# A minibinder against a HicB-like antitoxin domain

The starting design is an 88-residue minibinder that lays its first helix across a helix and a strand of its target, a HicB-like antitoxin domain-containing protein. All structures and mutation effects here are computed, not measured.

Target sequence: MFIPAALHKDEHSAYGVTIPDLPGCFSCGDTVEEAVANARSAAYMHIDGMIEDGGFKNLAVSSIADLSQEPDYHGATWVMIEIDPAKISRQQIRFNVSWPQYLLDRVDEYTSANHETRSGFLAKAALLTMNQA

Starting design: MKKRRRKYLEQQVEAQKRGALPPKKFIISSELLKNALKDLEEMRAFYKELPGEPTDGDPNVYVVKTENAILTYRLYEDGSLQITKEKL

On the binder's first helix, Tyr8 lies against the target's Ala42, Met45 and His46, while Gln12, Ala15 and Gln16 gather around the target's Phe26. Binder Arg18 and the loop that follows run past the target's Ala14 and His8. Farther along, a binder strand and a second helix add contacts. The binder also has a Phe26, which rests on the target's.

Each round mutates the current lead, the best design so far, and is compared with it.

## The loop edge and the first helix

Is Pro23→Thr worth making in the binder? Not for binding, as little change is predicted. Pro23 rests against the target's His74, whereas threonine meets the target's Asp72. This edge of the loop seems able to trade one partner for another. The starting design remains the current lead.

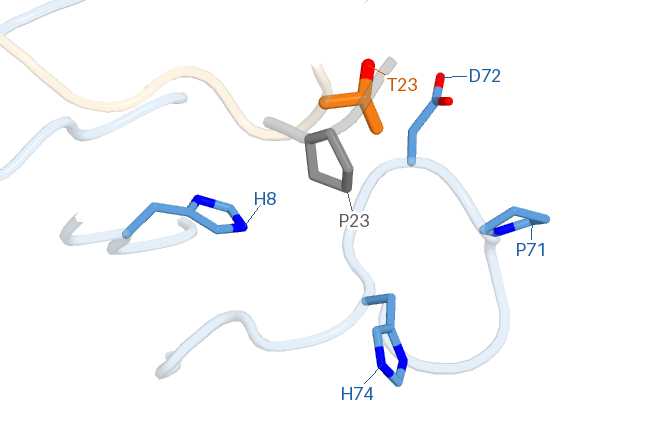
Pro23→Thr near the target's His8, Pro71, Asp72 and His74, with the old side chain gray, the new one orange and target residues blue. Dashes in these pictures mark polar contacts in a single prediction; the text follows the consensus of the predictions, so the two can differ.

Is the predicted effect of Arg5→Met + Leu40→Gln on affinity positive, negative or null? Essentially null, so neither is kept. Binder Arg5 forms a salt bridge with the target's Asp53 and a hydrogen bond to its Gly49 backbone, while methionine only grazes Gly49. Position 40 has no lasting target contact either way. Arg5's bonds appear dispensable, perhaps because water competes well for charges at an interface's rim.

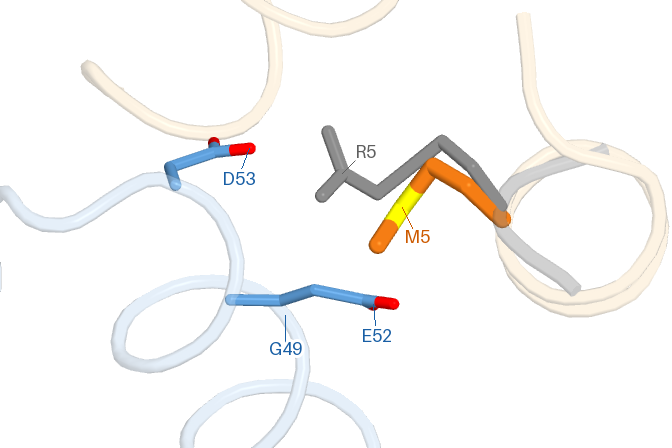
Arg5→Met beside the target's Gly49, Glu52 and Asp53.

Does Gln12→Met + Arg18→Lys reduce the binder's modelled affinity? Yes, sharply, and the variant cannot be placed reliably on the target. In the current lead, Gln12 hydrogen-bonds to the backbone of the target's Phe26, which methionine's side chain cannot do in the same way. Binder Arg18 lies along the target's Ala14 and Cys28 and pairs with its Asp30. Lysine keeps the charge but lacks arginine's broad, flat tip. Either change could be responsible, and both are dropped.

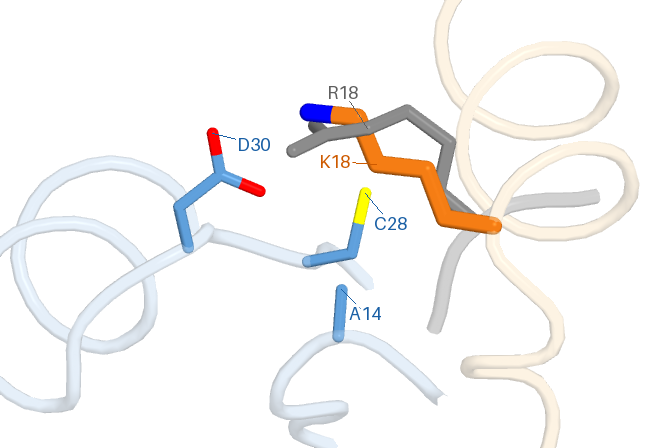
Arg18→Lys with the target's Ala14, Cys28 and Asp30.

## The first helix and its exit

True or false: Gly19→His + Asn35→His is predicted to weaken binding. True, and by a wide margin, with no dependable bound arrangement left. Binder Gly19 sits just past the first helix, lightly touching the target's Ser13 to Gly16, Phe26 and Cys28. A ring may not fit among so many neighbours. Binder Asn35 rests on the target's Asp53, however, so its replacement could also contribute. The current lead stands.

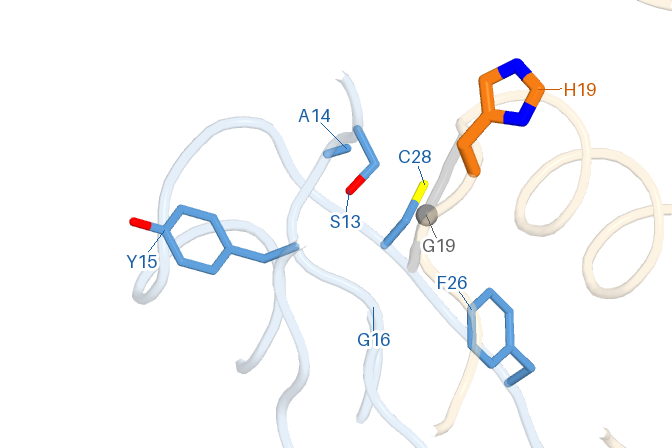
Gly19→His laid onto the earlier design's pose, with the target's Ser13, Ala14, Tyr15, Gly16, Phe26 and Cys28.

Is predicted binding preserved, improved or reduced after Gly19→Phe + Ala36→His? Greatly reduced. The binder again finds no convincing position, and the pair is discarded. Ala36 has no persistent contact with the target, so suspicion falls on the large ring replacing Gly19, although a disturbance of the binder's fold at position 36 cannot be excluded.

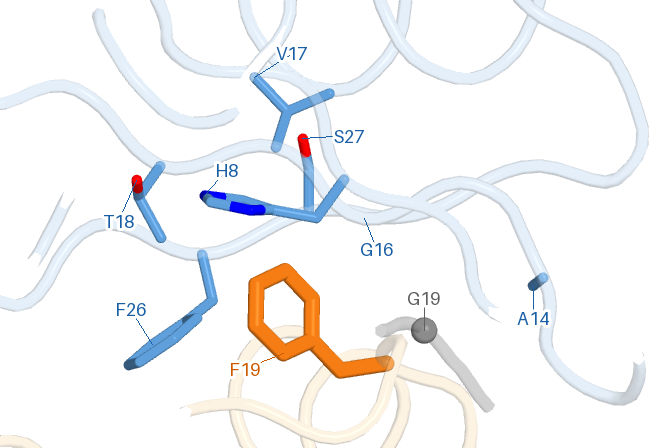
Gly19→Phe with the target's His8, Ala14, Gly16, Val17, Thr18, Phe26 and Ser27.

Would Gln11→Val be worthwhile? Probably not, since binding is predicted to fall. Both side chains touch the target's Met45, but with valine, binder Tyr8 loses the target's Ala42 and binder Leu32 loses its Met50. Valine branches close to the backbone and suits helices less well than glutamine, so it may shift how the helix sits. Gln11 stays.

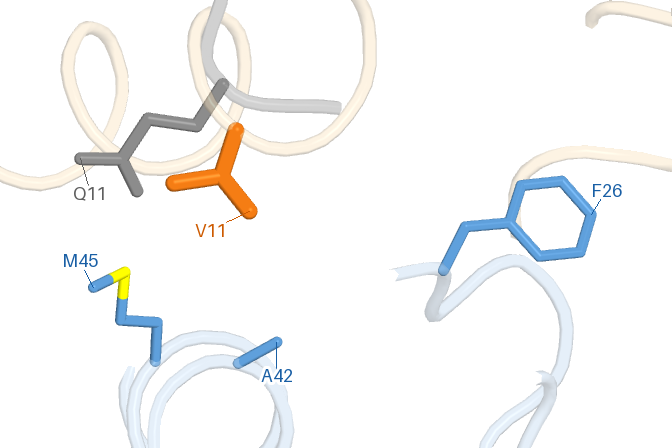
Gln11→Val near the target's Phe26, Ala42 and Met45.

Is the expected effect of the binder mutations Leu21→Arg + Phe26→His positive, negative or null? Strongly negative, with no trustworthy model of the complex. Both original residues press on the target's Phe26, and the binder's Phe26 also covers the target's Thr18. Putting a charge and a polar ring into this nonpolar cluster plausibly breaks it up, though their separate effects are unknown. Neither is retained.

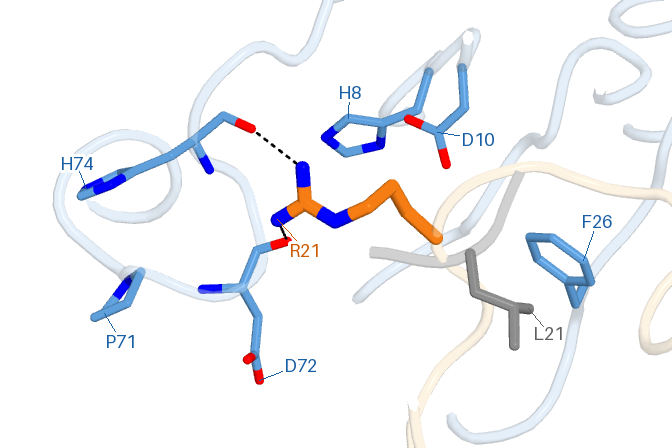
Leu21→Arg with the target's His8, Asp10, Phe26, Pro71, Asp72 and His74.

Does Gly19→Gln + Pro23→Phe lower predicted affinity? Yes, steeply, and the binder's placement becomes uncertain. Pro23, which touches the target's His74, has already accepted threonine, though phenylalanine is much larger. Gly19 is the likelier source of trouble: even a flexible, polar side chain may need more room than the target leaves there. The current lead is unchanged.

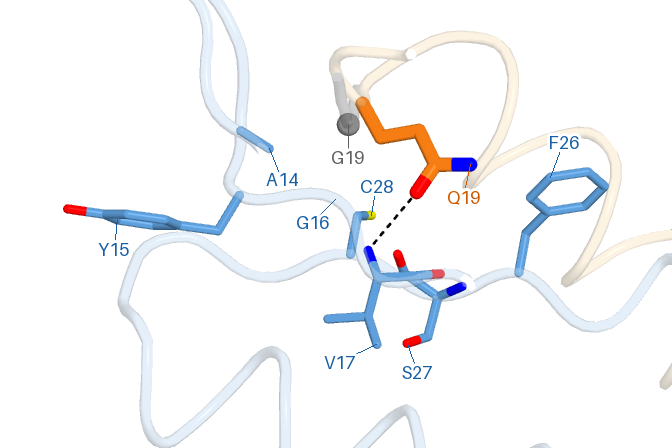
Gly19→Gln with the target's Ala14, Tyr15, Gly16, Val17, Phe26, Ser27 and Cys28.

## The third helix and the interface margins

True or false: Pro51→Leu weakens modelled binding. False. Binding is predicted to strengthen, and this variant becomes the current lead. Neither residue at this position in the binder's third helix keeps contact with the target, so direct contacts do not explain the gain. Leucine restores a backbone NH and may let the helix settle differently. Elsewhere, binder Pro23, Lys24 and Lys25 gain contacts with the target's His8, Pro71 and Asp72, respectively, while binder Lys2 lets go of the target's Glu52.

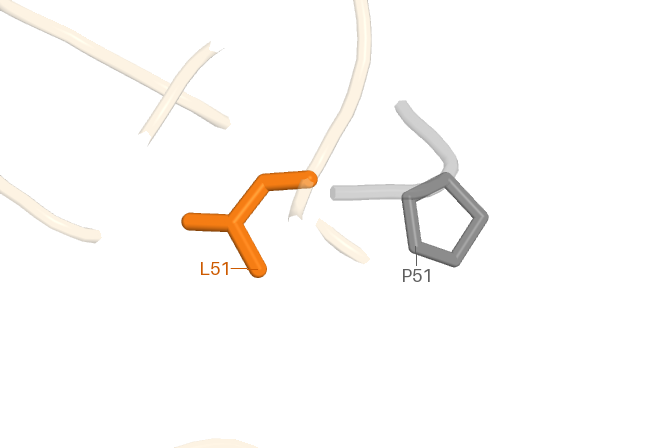
Pro51→Leu, with the old binder laid onto the new pose and no target residue close enough to draw.

After Lys24→Arg, is binding expected to be preserved, improved or reduced? Improved, and the mutation joins the current lead. Lysine lies against the target's Pro71 and Asp72. Arginine keeps the Pro71 contact and forms a salt bridge with Asp72, probably helped by its longer reach and its ability to donate several hydrogen bonds. Binder Lys2 also regains the target's Glu52, although binder Lys25 loosens its hold on Asp72.

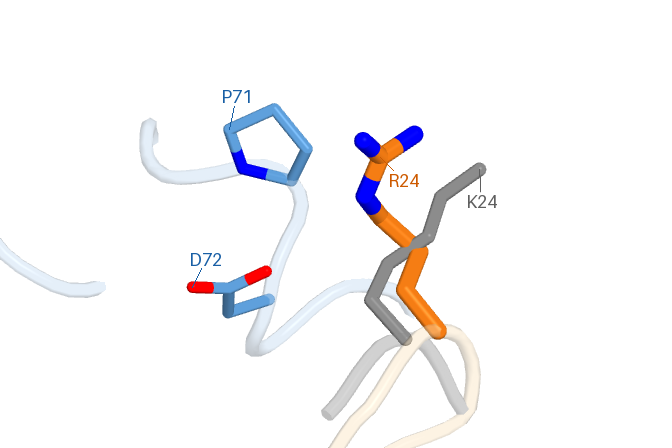
Lys24→Arg beside the target's Pro71 and Asp72.

Is Arg4→Met + Leu37→Phe worth trying? Probably, yes. A gain in binding is predicted, and both mutations are carried forward. In the current lead, Arg4 only brushes the target's Asp48 and Glu52, and methionine just as lightly brushes its Met45. Position 37 stays clear of the target before and after. Binder Lys7 and Gln11 now lean on Met45, suggesting a small adjustment of the first helix, but neither mutation can be credited alone.

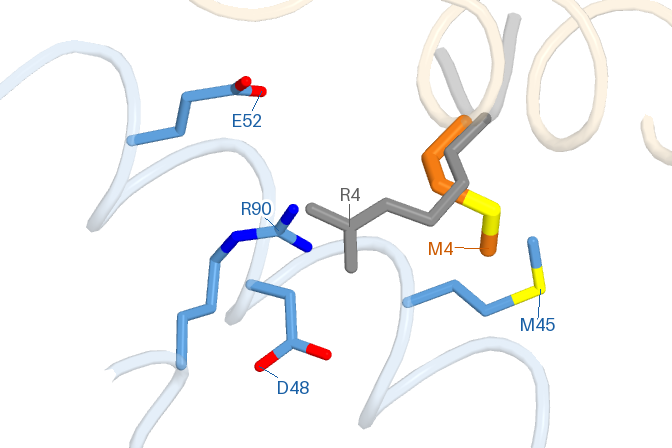
Arg4→Met with the target's Met45, Asp48, Glu52 and Arg90.

## The loop across the target's strands

Is the computed effect of Gly19→Val on affinity positive, negative or null? Negative, and large, so glycine stays. Valine presses on the target's Ala14, Gly16 and Phe26, which glycine only skims. Yet binder Ala20 loses the target's His8 and Lys9, and binder Gln12 loses its Cys25. This lone mutation shows that position 19 is sensitive in itself. As with histidine, phenylalanine and glutamine, the side chain probably crowds the target or strains a turn that needs glycine's flexibility.

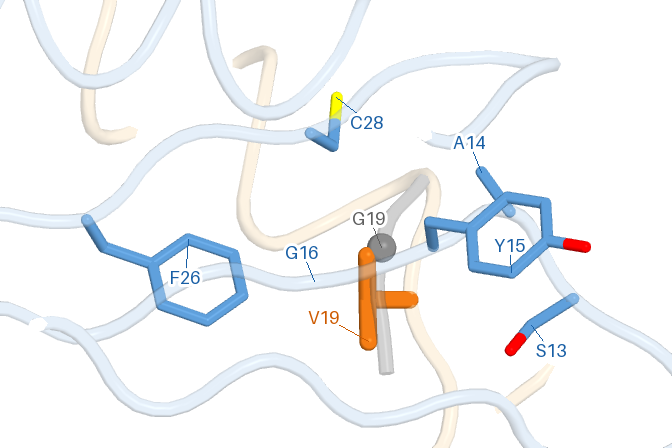
Gly19→Val among the target's Ser13, Ala14, Tyr15, Gly16, Phe26 and Cys28.

Does Pro22→Glu reduce the expected affinity? Yes, considerably, and it is set aside. Proline nestles against the target's His8 and Thr18. Glutamate keeps the His8 contact and makes a backbone hydrogen bond to Thr18, but no longer packs against it. Proline's rigid, nonpolar ring may hold the loop in shape, while glutamate loosens it and brings a charge that is costly to shield from water. More distantly, binder Lys2 and Lys7 lose the target's Glu52 and Met45.

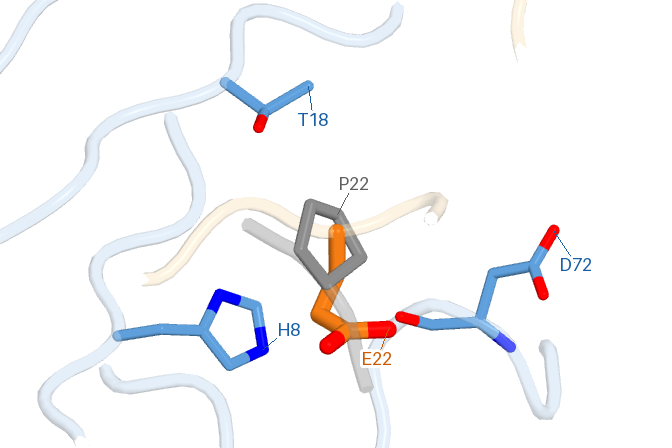
Pro22→Glu with the target's His8, Thr18 and Asp72.

True or false: Ala20→His + Lys25→Ile makes for a weaker binder in the prediction. True, much weaker, and the current lead holds. Histidine keeps alanine's contacts with the target's His8, Lys9, Asp10 and Ala14, and even adds a hydrogen bond to Asp10. Isoleucine gives up lysine's faint touch on the target's Asp72. Meanwhile, binder Pro23, Arg24 and Phe26 lose the target's His8, Pro71 and Gly24, respectively. Either mutation could be displacing this stretch, and the extra hydrogen bond apparently does not compensate.

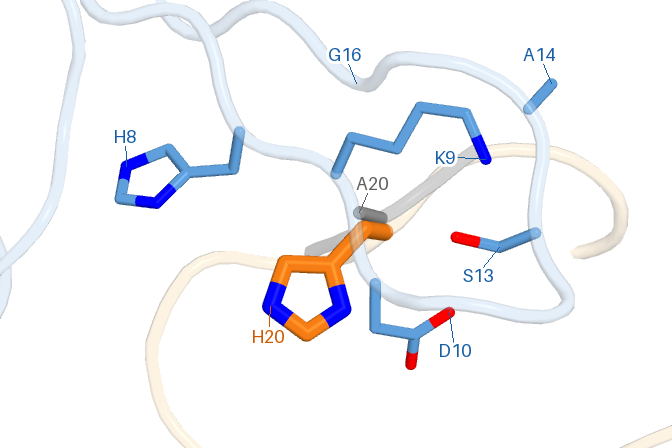
Ala20→His with the target's His8, Lys9, Asp10, Ser13, Ala14 and Gly16.

Does Ala15→Gln + Gly19→His leave modelled binding preserved, improved or reduced? Severely reduced, with no reliable pose, so both are rejected. Binder Ala15 fits its methyl group against the target's Phe26, Ser27 and Cys28, where glutamine might be cramped. However, every earlier replacement of Gly19 also comes with a large predicted loss, so this round says little about position 15 itself.

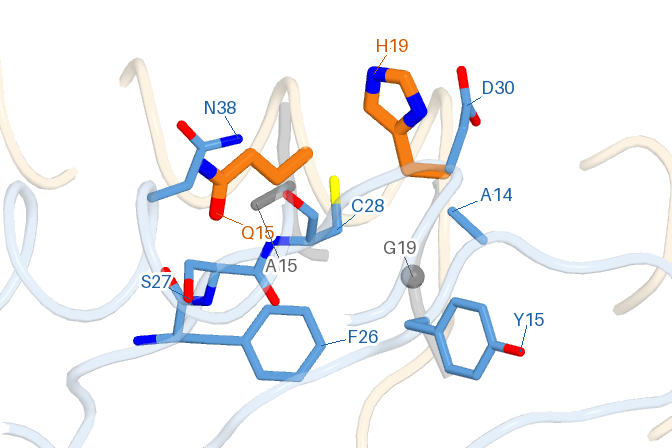
Gly19→His + Ala15→Gln laid onto the earlier design's pose, with the target's Ala14, Tyr15, Phe26, Ser27, Cys28, Asp30 and Asn38.

## Contacts along the target's helix

Would Ile28→Leu + Asn35→Arg pay off? Probably not. Binding is predicted to drop, and the pair is not adopted. Leucine touches the target's Gly24 just as isoleucine does. Asn35 hydrogen-bonds to the target's Asp53, and arginine bonds to that residue's backbone without forming the salt bridge its charge might suggest. Binder Pro22 and Phe26 both lose the target's Thr18. Leucine may support the binder's strand less well than isoleucine, but the two effects cannot be separated.

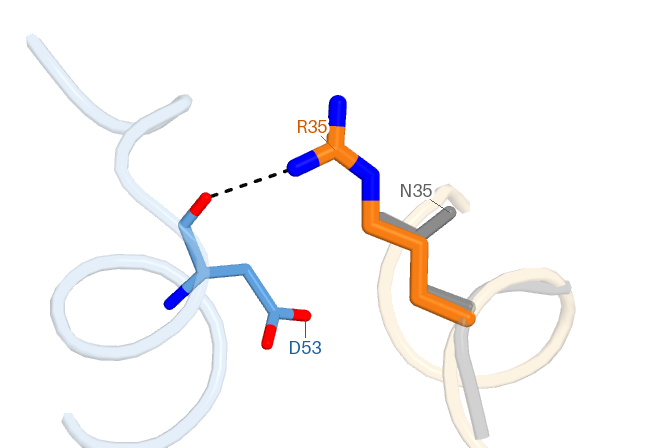
Asn35→Arg beside the target's Asp53.

Is the predicted effect of Lys7→Ala positive, negative or null? About null, so the current lead keeps its lysine. Alanine gives up lysine's contact with the target's Met45, and binder Gln11 loses Met45 too. These contacts seem to contribute little, perhaps because binder Tyr8 still covers that methionine.

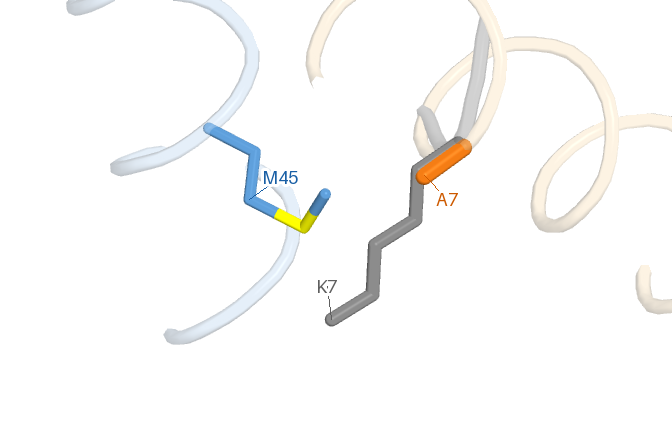
Lys7→Ala next to the target's Met45.

## The interface as a whole

The best design overall carries Pro51→Leu, Lys24→Arg and Arg4→Met + Leu37→Phe. It is predicted to bind far better than the starting design, and its interface is modelled with confidence.

Final design: MKKMRRKYLEQQVEAQKRGALPPRKFIISSELLKNAFKDLEEMRAFYKELLGEPTDGDPNVYVVKTENAILTYRLYEDGSLQITKEKL

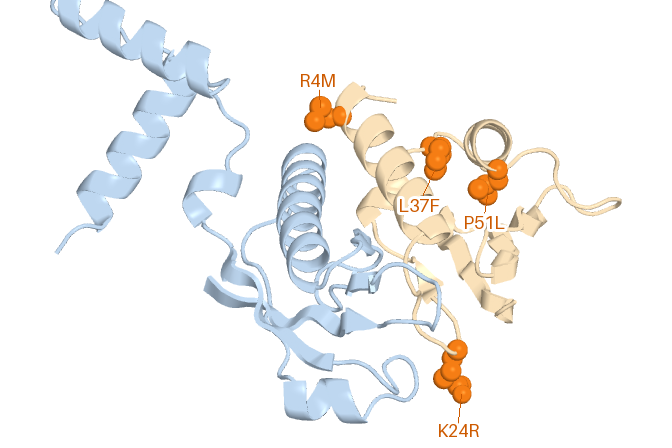
The whole final complex, with the target pale blue, the binder pale orange and side chains that differ from the start as orange spheres.

The predictions favor a close fit around the target's Phe26 and neighbouring strands. The clearest requirements are glycine at binder position 19 and proline at 22. Around them, the favored design keeps small Ala15 and Ala20, nonpolar Leu21 and Phe26, Gln12 bonding to the target's backbone, and Arg18 pairing with the target's Asp30. These are changed only in pairs, so their individual importance is less certain. Binder Tyr8 covers the target's helix, though it is never varied.

At the margins, the predictions favor arginine at binder position 24, facing the target's Asp72, and leucine over proline at 51, away from the interface. Binder positions 5, 7 and 23 appear more forgiving. The changes to avoid are any side chain at 19, glutamate at 22, valine at 11 and, more tentatively, polar residues in the cluster around the target's Phe26. An added contact is unlikely to help if it unseats the surrounding loop.